# Stepwise mutation of a minibinder against acyloxyacyl hydrolase

The target is acyloxyacyl hydrolase from Arcobacteraceae, possibly a single domain of it.

Target sequence: MKRFLLFLVFFSLNLYAFDRVNFEYAAWSKDIDIFGIGLQKDLDYKIIENTKLSVEVDAEYVDGENDDMYILSAQPMISYDLTSKLYIQAGVGFAYFSEKSLDDKRFGMHFQFKENIGFGYRITDNFETTLKYTHYSNADLDDENSGIDSVGLKFIYLY

Starting binder, the initial baseline: SKEIIERIVDIINSAVKFIVEYARKIYGDTPGVRLLEAVLTDFAKHFSKNLREGNILDFLFRRFQ

Here is the predicted structure of the unmutated complex.
Amino acid sequence: MKRFLLFLVFFSLNLYAFDRVNFEYAAWSKDIDIFGIGLQKDLDYKIIENTKLSVEVDAEYVDGENDDMYILSAQPMISYDLTSKLYIQAGVGFAYFSEKSLDDKRFGMHFQFKENIGFGYRITDNFETTLKYTHYSNADLDDENSGIDSVGLKFIYLY
Amino acid sequence: SKEIIERIVDIINSAVKFIVEYARKIYGDTPGVRLLEAVLTDFAKHFSKNLREGNILDFLFRRFQ
Repeated sequence: MKRFLLFLVFFSLNLYAFDRVNFEYAAWSKDIDIFGIGLQKDLDYKIIENTKLSVEVDAEYVDGENDDMYILSAQPMISYDLTSKLYIQAGVGFAYFSEKSLDDKRFGMHFQFKENIGFGYRITDNFETTLKYTHYSNADLDDENSGIDSVGLKFIYLY
Repeated sequence: SKEIIERIVDIINSAVKFIVEYARKIYGDTPGVRLLEAVLTDFAKHFSKNLREGNILDFLFRRFQ
């Protein structure tokens, strides 16, 4: 009982530290489907006008043809407003793959880099969506570097 | 069109080159800058390849059919 209440308090305090929660669906050809959940935090640092810095942490389930795995990742991101509703966004960060292989893919190591670019749209003041291309690789730190590519949608709630 | 795709590829490659050379000017030719170069170059390579081959846009059209 007391440990469950401590977990709820800890979880609630960590949720408060972020600004957005998101749900993700991504895929690549017929090979994989990806389902994810993420938390995003806006940073109070402006580099230039119409830009925003943020960080995101994600947990993703990767459903391959015969195998599956999960990914935990963290990335800084930069966004640039094209209009009041439409923005471009790019990120580069780090990922941990639960397996070193998936189907015929060989990742060489659990640690990977995560890079992405795409567009975001502010549907309402509290609801956004993004469409992004993502690439995971170990940047040839290992000879085995199949990597993963995806195109994904995120549904983002600002709380 | 093919012309728009090549413009996008040129912009991405130019942006990567600028970012890496700016970091090299500020911090020197350090292991950290070399890692940044490797990561961004790998991204630009795979993004450009998949964009030219239609693999990114093909996902969008397939999901709508």

All structures and binding outcomes here are computed predictions; none has been measured.

## Step 1: F43W/F47Y

In binder helix 2, Phe43 rests against target Glu115, Asn116, Ile117, Tyr133 and His135, and Phe47 against Ile117 and Tyr133. Once both are mutated, the predicted interaction is severely undermined. No reliable placement emerges, perhaps because larger, more polar rings fit this patch poorly.

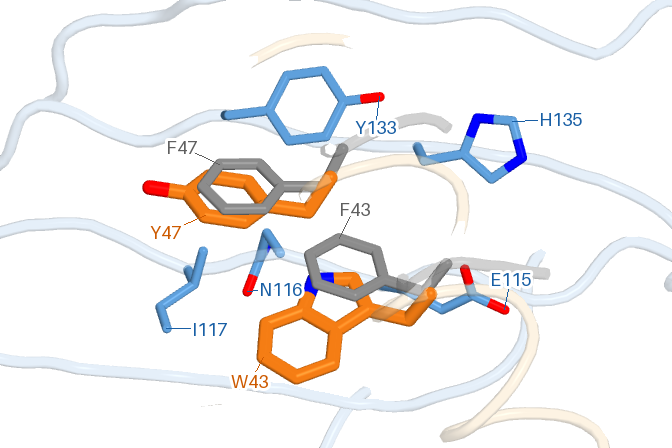
F43W/F47Y near target Ile117, Tyr133 and His135, with old side chains gray, new ones orange and target residues blue. Throughout, dashed lines are the polar contacts of just the one model drawn; the description keeps to bonds found in a majority of the models.

## Step 2: L35F/D42S

In helix 2, Leu35 touches target Phe113, while Asp42 hydrogen-bonds to target His135 and Ser137 near the like-charged Glu115. These mutations yield a much looser predicted binder. Its position is uncertain, so added bulk and lost hydrogen bonds remain only possible causes.

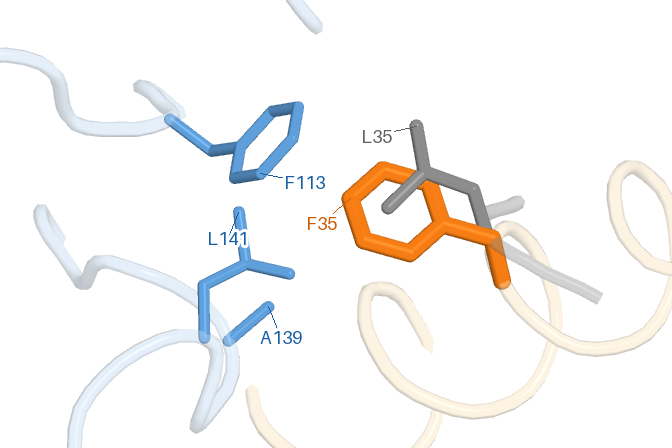
L35F beside target Phe113, Ala139 and Leu141.

## Step 3: L35N/V39E/F47Q/F59Y

Binder Leu35 and Val39 cover target Phe113, with Val39 also meeting Glu115. Phe47 contacts target Ile117 and Tyr133, and Phe59, in helix 3, contacts Ala27 and Val151. Predicted binding falls far below the baseline. The complex is poorly defined; polar groups probably suit these hydrophobic contacts badly, and Glu39 could repel target Glu115.

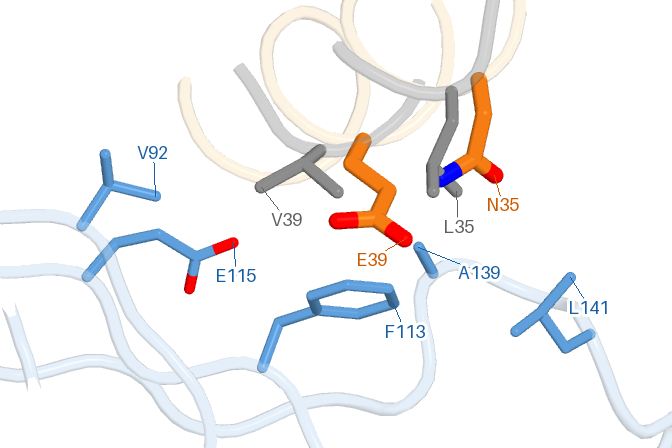
V39E/L35N overlaid on the earlier pose, near target Phe113 and Glu115.

## Step 4: I11L/I12F/F59V/R63K

In helix 1, Ile11 has no stable contact and Ile12 grazes target Ile117. Phe59 lies on target Ala27 and Val151, while Arg63 hydrogen-bonds to target Tyr25 and forms a salt bridge with Asp33. The mutant is predicted to grip far more tightly, and becomes the baseline.

Leu11 remains unengaged, but Phe12 now presses on target Ile117, Val59 adds Trp28, and Lys63 keeps the salt bridge while exchanging Tyr25 for Ala27. Binder Leu60 and Phe64 reach target Val151, and Phe64 also reaches Tyr25. The smaller valine may let helix 3 settle closer, although no mutation is tested alone.

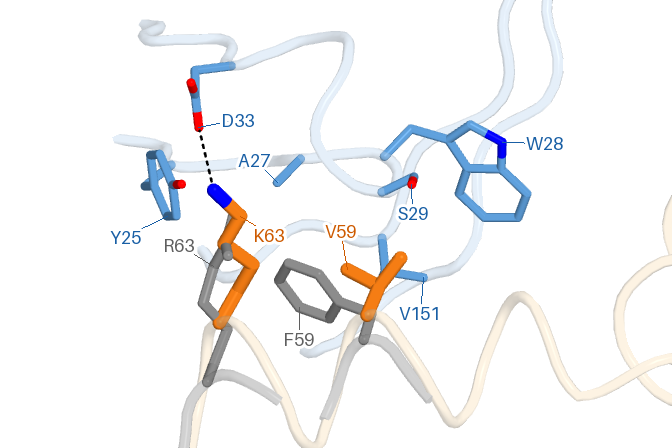
R63K/F59V near target Tyr25, Ala27, Trp28, Asp33 and Val151.

## Step 5: V39R/Q65L

Binder Val39 contacts target Phe113 and Glu115; the terminal Gln65 has no steady partner. Once both are replaced, the modelled interaction is strengthened, and this design is carried forward.

Arg39 lies along target Phe113 and Ala139, forms a salt bridge with Glu115 and hydrogen-bonds to Ser137. Binder Asp42 loses its hydrogen bonds but also its unfavorable proximity to Glu115, and binder Tyr22 gains packing against target Ile47. Since Leu65 stays unengaged, charge pairing by Arg39 is the likelier explanation.

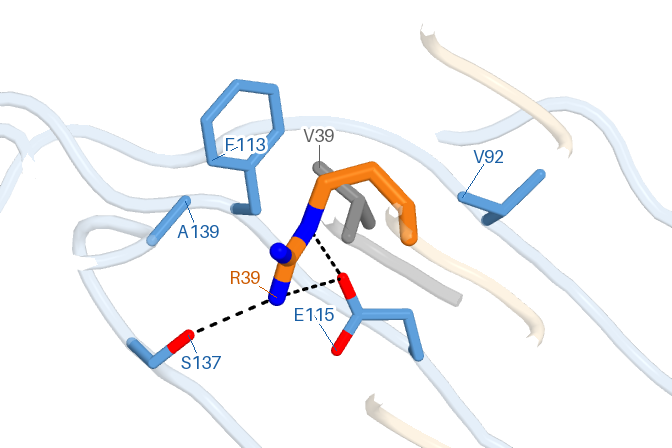
V39R among target Phe113, Glu115, Ser137 and Ala139.

## Step 6: H46Y/V59T

His46, in helix 2, leans on target His135, and Val59 on target Ala27, Trp28 and Val151. The pair yields a binder predicted to be about equivalent, so the baseline stands. Both new residues retain those contacts, while Thr59 and binder Asp58 add hydrogen bonds to target Ser29. These may merely replace bonds to water.

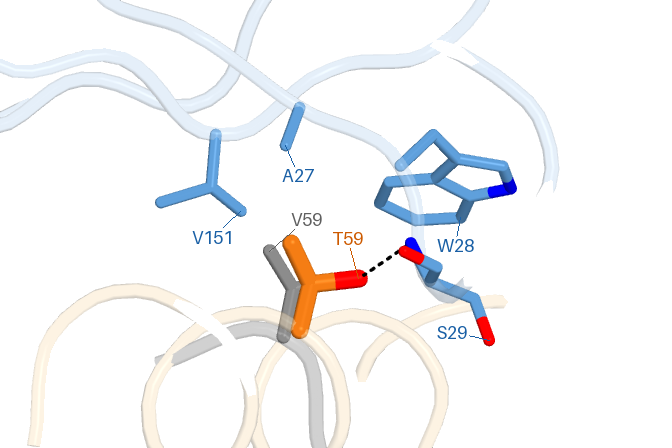
V59T beside target Ala27, Trp28, Ser29 and Val151.

## Step 7: Y22R/L40V/N50P/K63A

Binder Tyr22 contacts target Ile47 and hydrogen-bonds to its backbone, while Leu40 brushes target Val92. Asn50 touches target Trp28 and hydrogen-bonds to Tyr133; Lys63 meets Ala27 and Asp33. Predicted binding is sharply down. No dependable pose is found; proline may distort helix 2, and alanine cannot form the salt bridge.

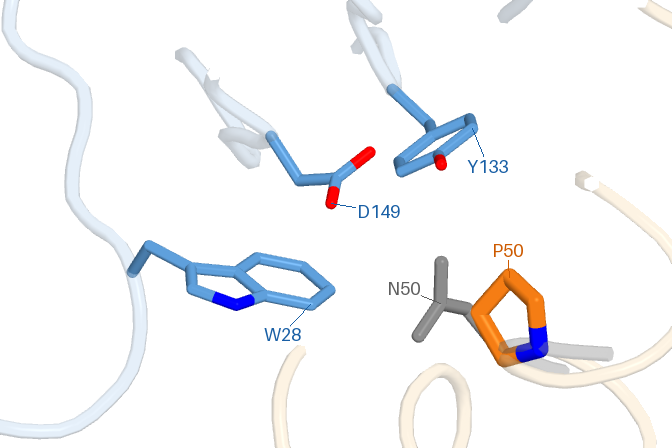
N50P overlaid on the earlier pose, near target Trp28, Tyr133 and Asp149.

## Step 8: L40Y/F47W/R62Y/F64Y

Binder Leu40 skims target Val92, Phe47 covers Ile117 and Tyr133, and Arg62 has no lasting contact. Phe64, in helix 3, sits on target Tyr25, Val151, Gly152 and Leu153. The expected grip is much looser than the baseline's. The binder cannot be placed with confidence, possibly because the larger rings crowd the interface.

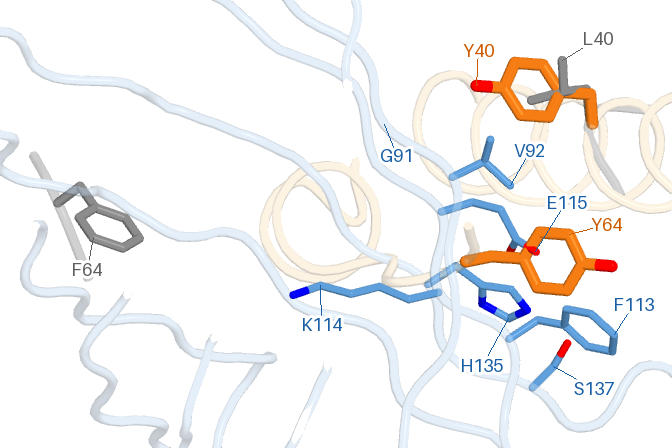
F64Y/L40Y overlaid on the earlier pose, with target Val92, Phe113 and Glu115.

## Step 9: F12W/F64H

Binder Phe12 touches target Ile117, and Phe64 the patch around target Tyr25 and Val151. Once both are mutated, the predicted interaction is weakened. Trp12 keeps Ile117 and adds target Ala90, and binder Ile56 gains Val151, but His64 makes no stable contact. Histidine is probably too polar for that patch.

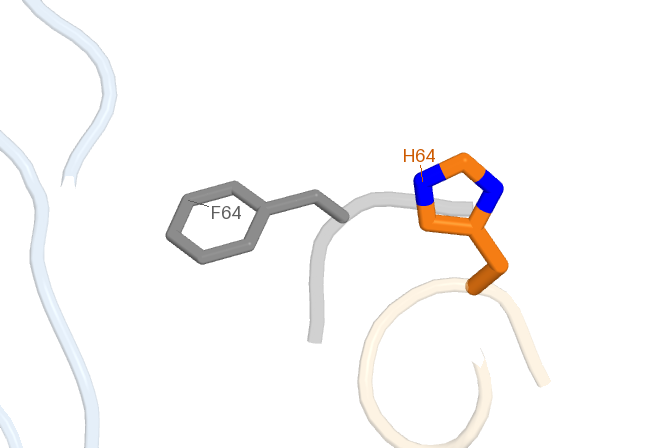
F64H with the old binder overlaid on the new pose and no target residue close enough to draw.

## Step 10: V59L/F64M

Binder Val59 contacts target Ala27, Trp28 and Val151, while Phe64 spans Tyr25 and Val151 through Leu153. These mutations yield a far looser modelled binder. Both replacements keep their partners, and Leu59 and binder Lys63 reach target Ser29, with Lys63 also reaching Lys30. However, binder Asn50, Asn55 and Ile56 all lose target Trp28, suggesting that helix 3 shifts unfavorably.

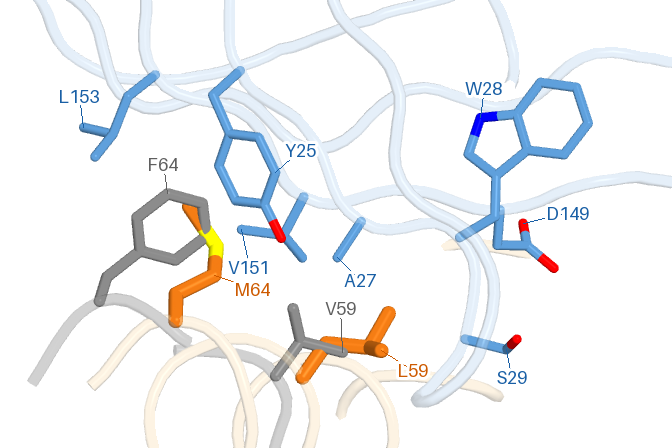
F64M/V59L near target Tyr25, Trp28, Ser29 and Val151.

## Step 11: F43T/H46S

Binder Phe43 covers target Glu115 through Ile117 plus Tyr133 and His135, the last shared with binder His46. Predicted binding is down against the baseline. Thr43 hydrogen-bonds to target Glu115 and keeps Tyr133 but loses the rest, while Ser46 touches Tyr133 and His135. Binder Asp42 again approaches Glu115. Reduced coverage and renewed repulsion plausibly explain the decline.

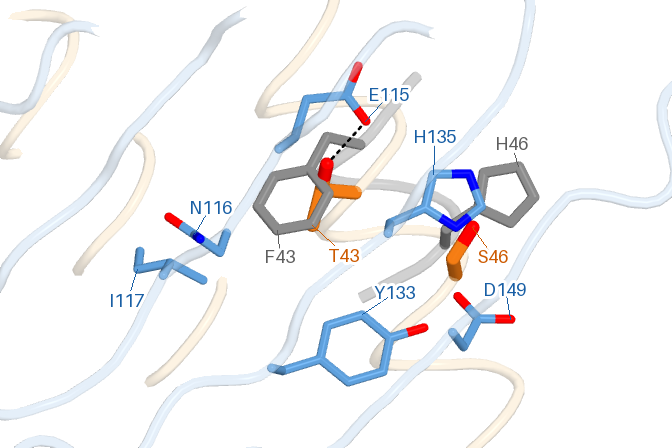
F43T/H46S near target Glu115, Ile117, Tyr133 and His135.

## Step 12: L60F/F64A

In helix 3, Leu60 meets target Leu131, and Phe64 the surface around target Tyr25 and Leu153. The mutant is predicted to hold the target much more loosely. Phe60 gains no new partner and Ala64 disengages, which suggests that alanine leaves a hydrophobic patch uncovered.

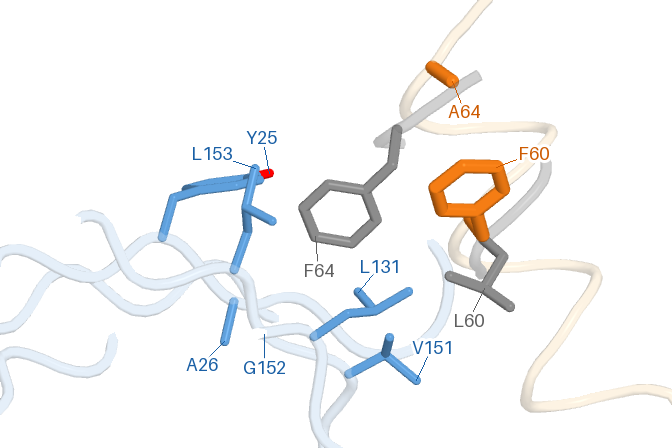
F64A/L60F near target Tyr25, Leu131, Val151 and Leu153.

## Step 13: K17E/K63R

Lys17, in helix 1, has no steady contact; Lys63 touches target Ala27 and pairs with Asp33. With both mutations, the predicted interaction is essentially preserved, and the baseline is retained. Glu17 stays free, while Arg63 keeps both contacts and adds hydrogen bonds to target Tyr25 and the Ser29 backbone. Either positive side chain appears adequate here.

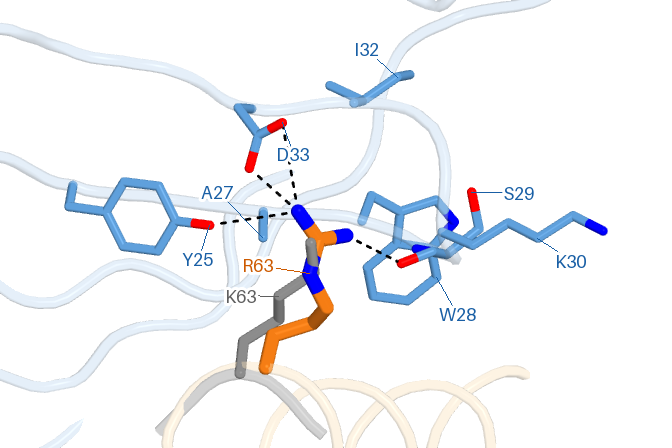
K63R beside target Tyr25, Ala27, Ser29 and Asp33.

## Step 14: R39W/F43H/F47I/F64W

Binder Arg39 pairs with target Glu115, Phe43 and Phe47 share target Ile117 and Tyr133, and Phe64 covers the Tyr25 patch. This set yields a much weaker predicted binder. No credible pose results, probably because a salt bridge and three packing residues change together.

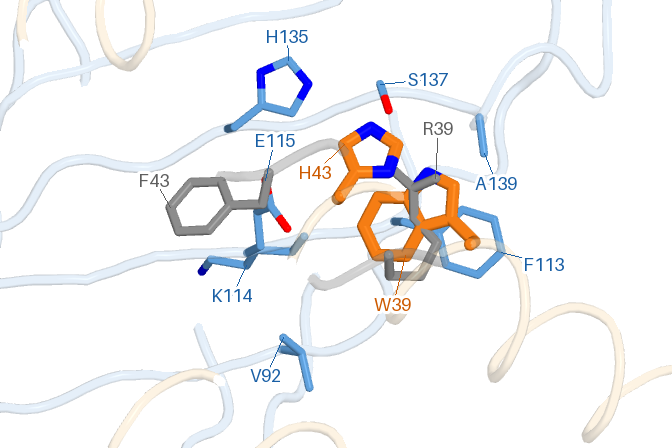
R39W/F43H near target Phe113, Glu115 and His135.

## Step 15: F12Y/R39N/I56Y/V59L

Binder Phe12 touches target Ile117, and Arg39 engages Glu115. In helix 3, Ile56 and Val59 share target Trp28, with Ile56 also on Tyr133. Computed binding drops far below the baseline. The arrangement is uncertain, but asparagine cannot supply the salt bridge, and larger residues may crowd Trp28.

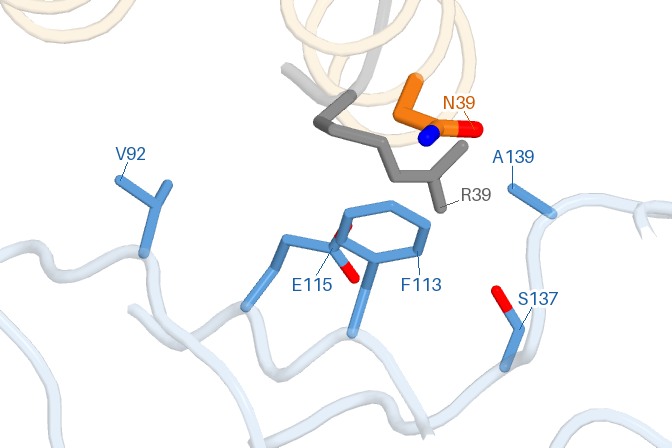
R39N near target Phe113, Glu115 and Ser137.

## Step 16: F12M/R39Y/V59I/K63E

Binder Phe12 contacts target Ile117 and Val59 the Trp28 patch, while Arg39 and Lys63 pair with target Glu115 and Asp33, respectively. The predicted grip becomes far looser. Met12 and Ile59 keep their contacts, and Tyr39 hydrogen-bonds to the target backbone at Gly93 and Lys114. Yet both salt bridges vanish and Glu63 sits near the like-charged Asp33, so poorer charge matching is the likely cause.

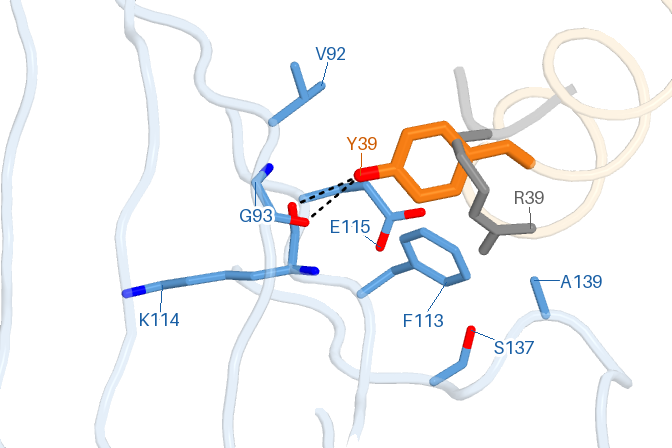
R39Y among target Gly93, Phe113, Lys114 and Glu115.

## Step 17: F12L/I26Q/F43R/I56P

Binder Phe12 and Phe43 share target Ile117, Phe43 and Ile56 share target Tyr133, and Ile26, in helix 1, has no stable partner. Once all four are mutated, the modelled interaction is heavily undermined. Placement is unreliable; arginine may bury a charge, and proline may disturb helix 3.

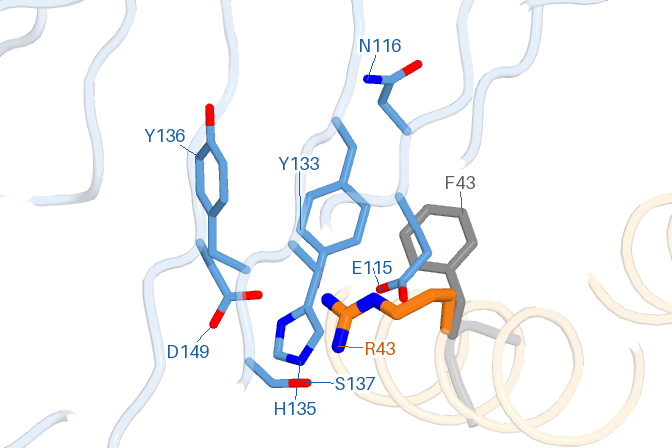
F43R overlaid on the earlier pose, near target Glu115, Tyr133 and His135.

## Step 18: F12M/F18N/L36M/K63G

In helix 1, Phe12 and Phe18 contact target Ile117 and Ile48, respectively. Binder Leu36 grazes target Val92, and Lys63 meets Ala27 and Asp33. The mutations yield a far looser predicted binder. Met12 keeps Ile117, but the other three disengage, so lost packing and the missing salt bridge probably both contribute.

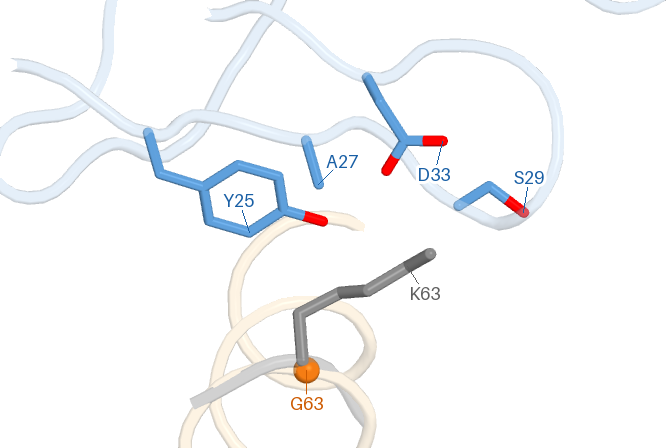
K63G near target Tyr25, Ala27 and Asp33.

## Final design and what the predictions favor

The best design is that of step 5, carrying I11L/I12F/V39R/F59V/R63K/Q65L. It has a confidently modelled interface and is predicted to bind far better than the start.

Final sequence: SKEIIERIVDLFNSAVKFIVEYARKIYGDTPGVRLLEARLTDFAKHFSKNLREGNILDVLFRKFL

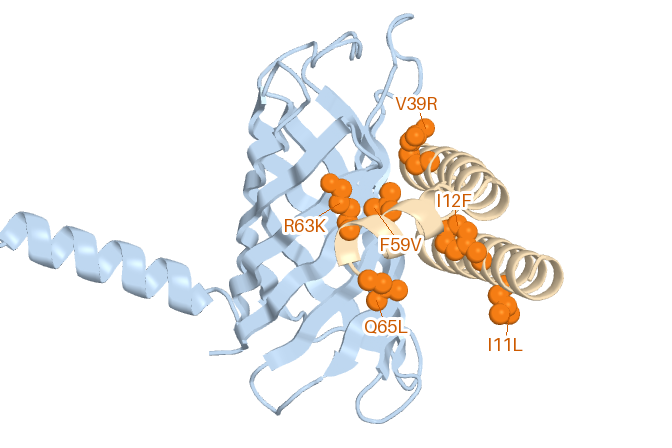
The final complex, with the target pale blue, the binder pale orange and side chains that differ from the start as orange spheres.

The predictions favor broad hydrophobic coverage of the target's strands, supported by two positive charges. Binder Phe12, Phe43 and Phe47 converge on target Ile117, with the latter two also covering Tyr133. Binder Phe64 covers the Tyr25 and Val151 patch, and Phe18 and Tyr22 reach the target's Ile47–Ile48 loop. Position 59 appears to suit a compact valine or threonine, with binder Asn50, Asn55 and Ile56 remaining against target Trp28. Arginine is favored at 39, opposite target Glu115, and lysine or arginine at 63, opposite target Asp33.

The predictions disfavor acidic residues facing those carboxylates, small or polar replacements at 43 and 64, larger rings at 47, and helical prolines. Extra hydrogen bonds do not reliably improve predicted binding. Because every step combines mutations, these preferences for individual positions remain inferences.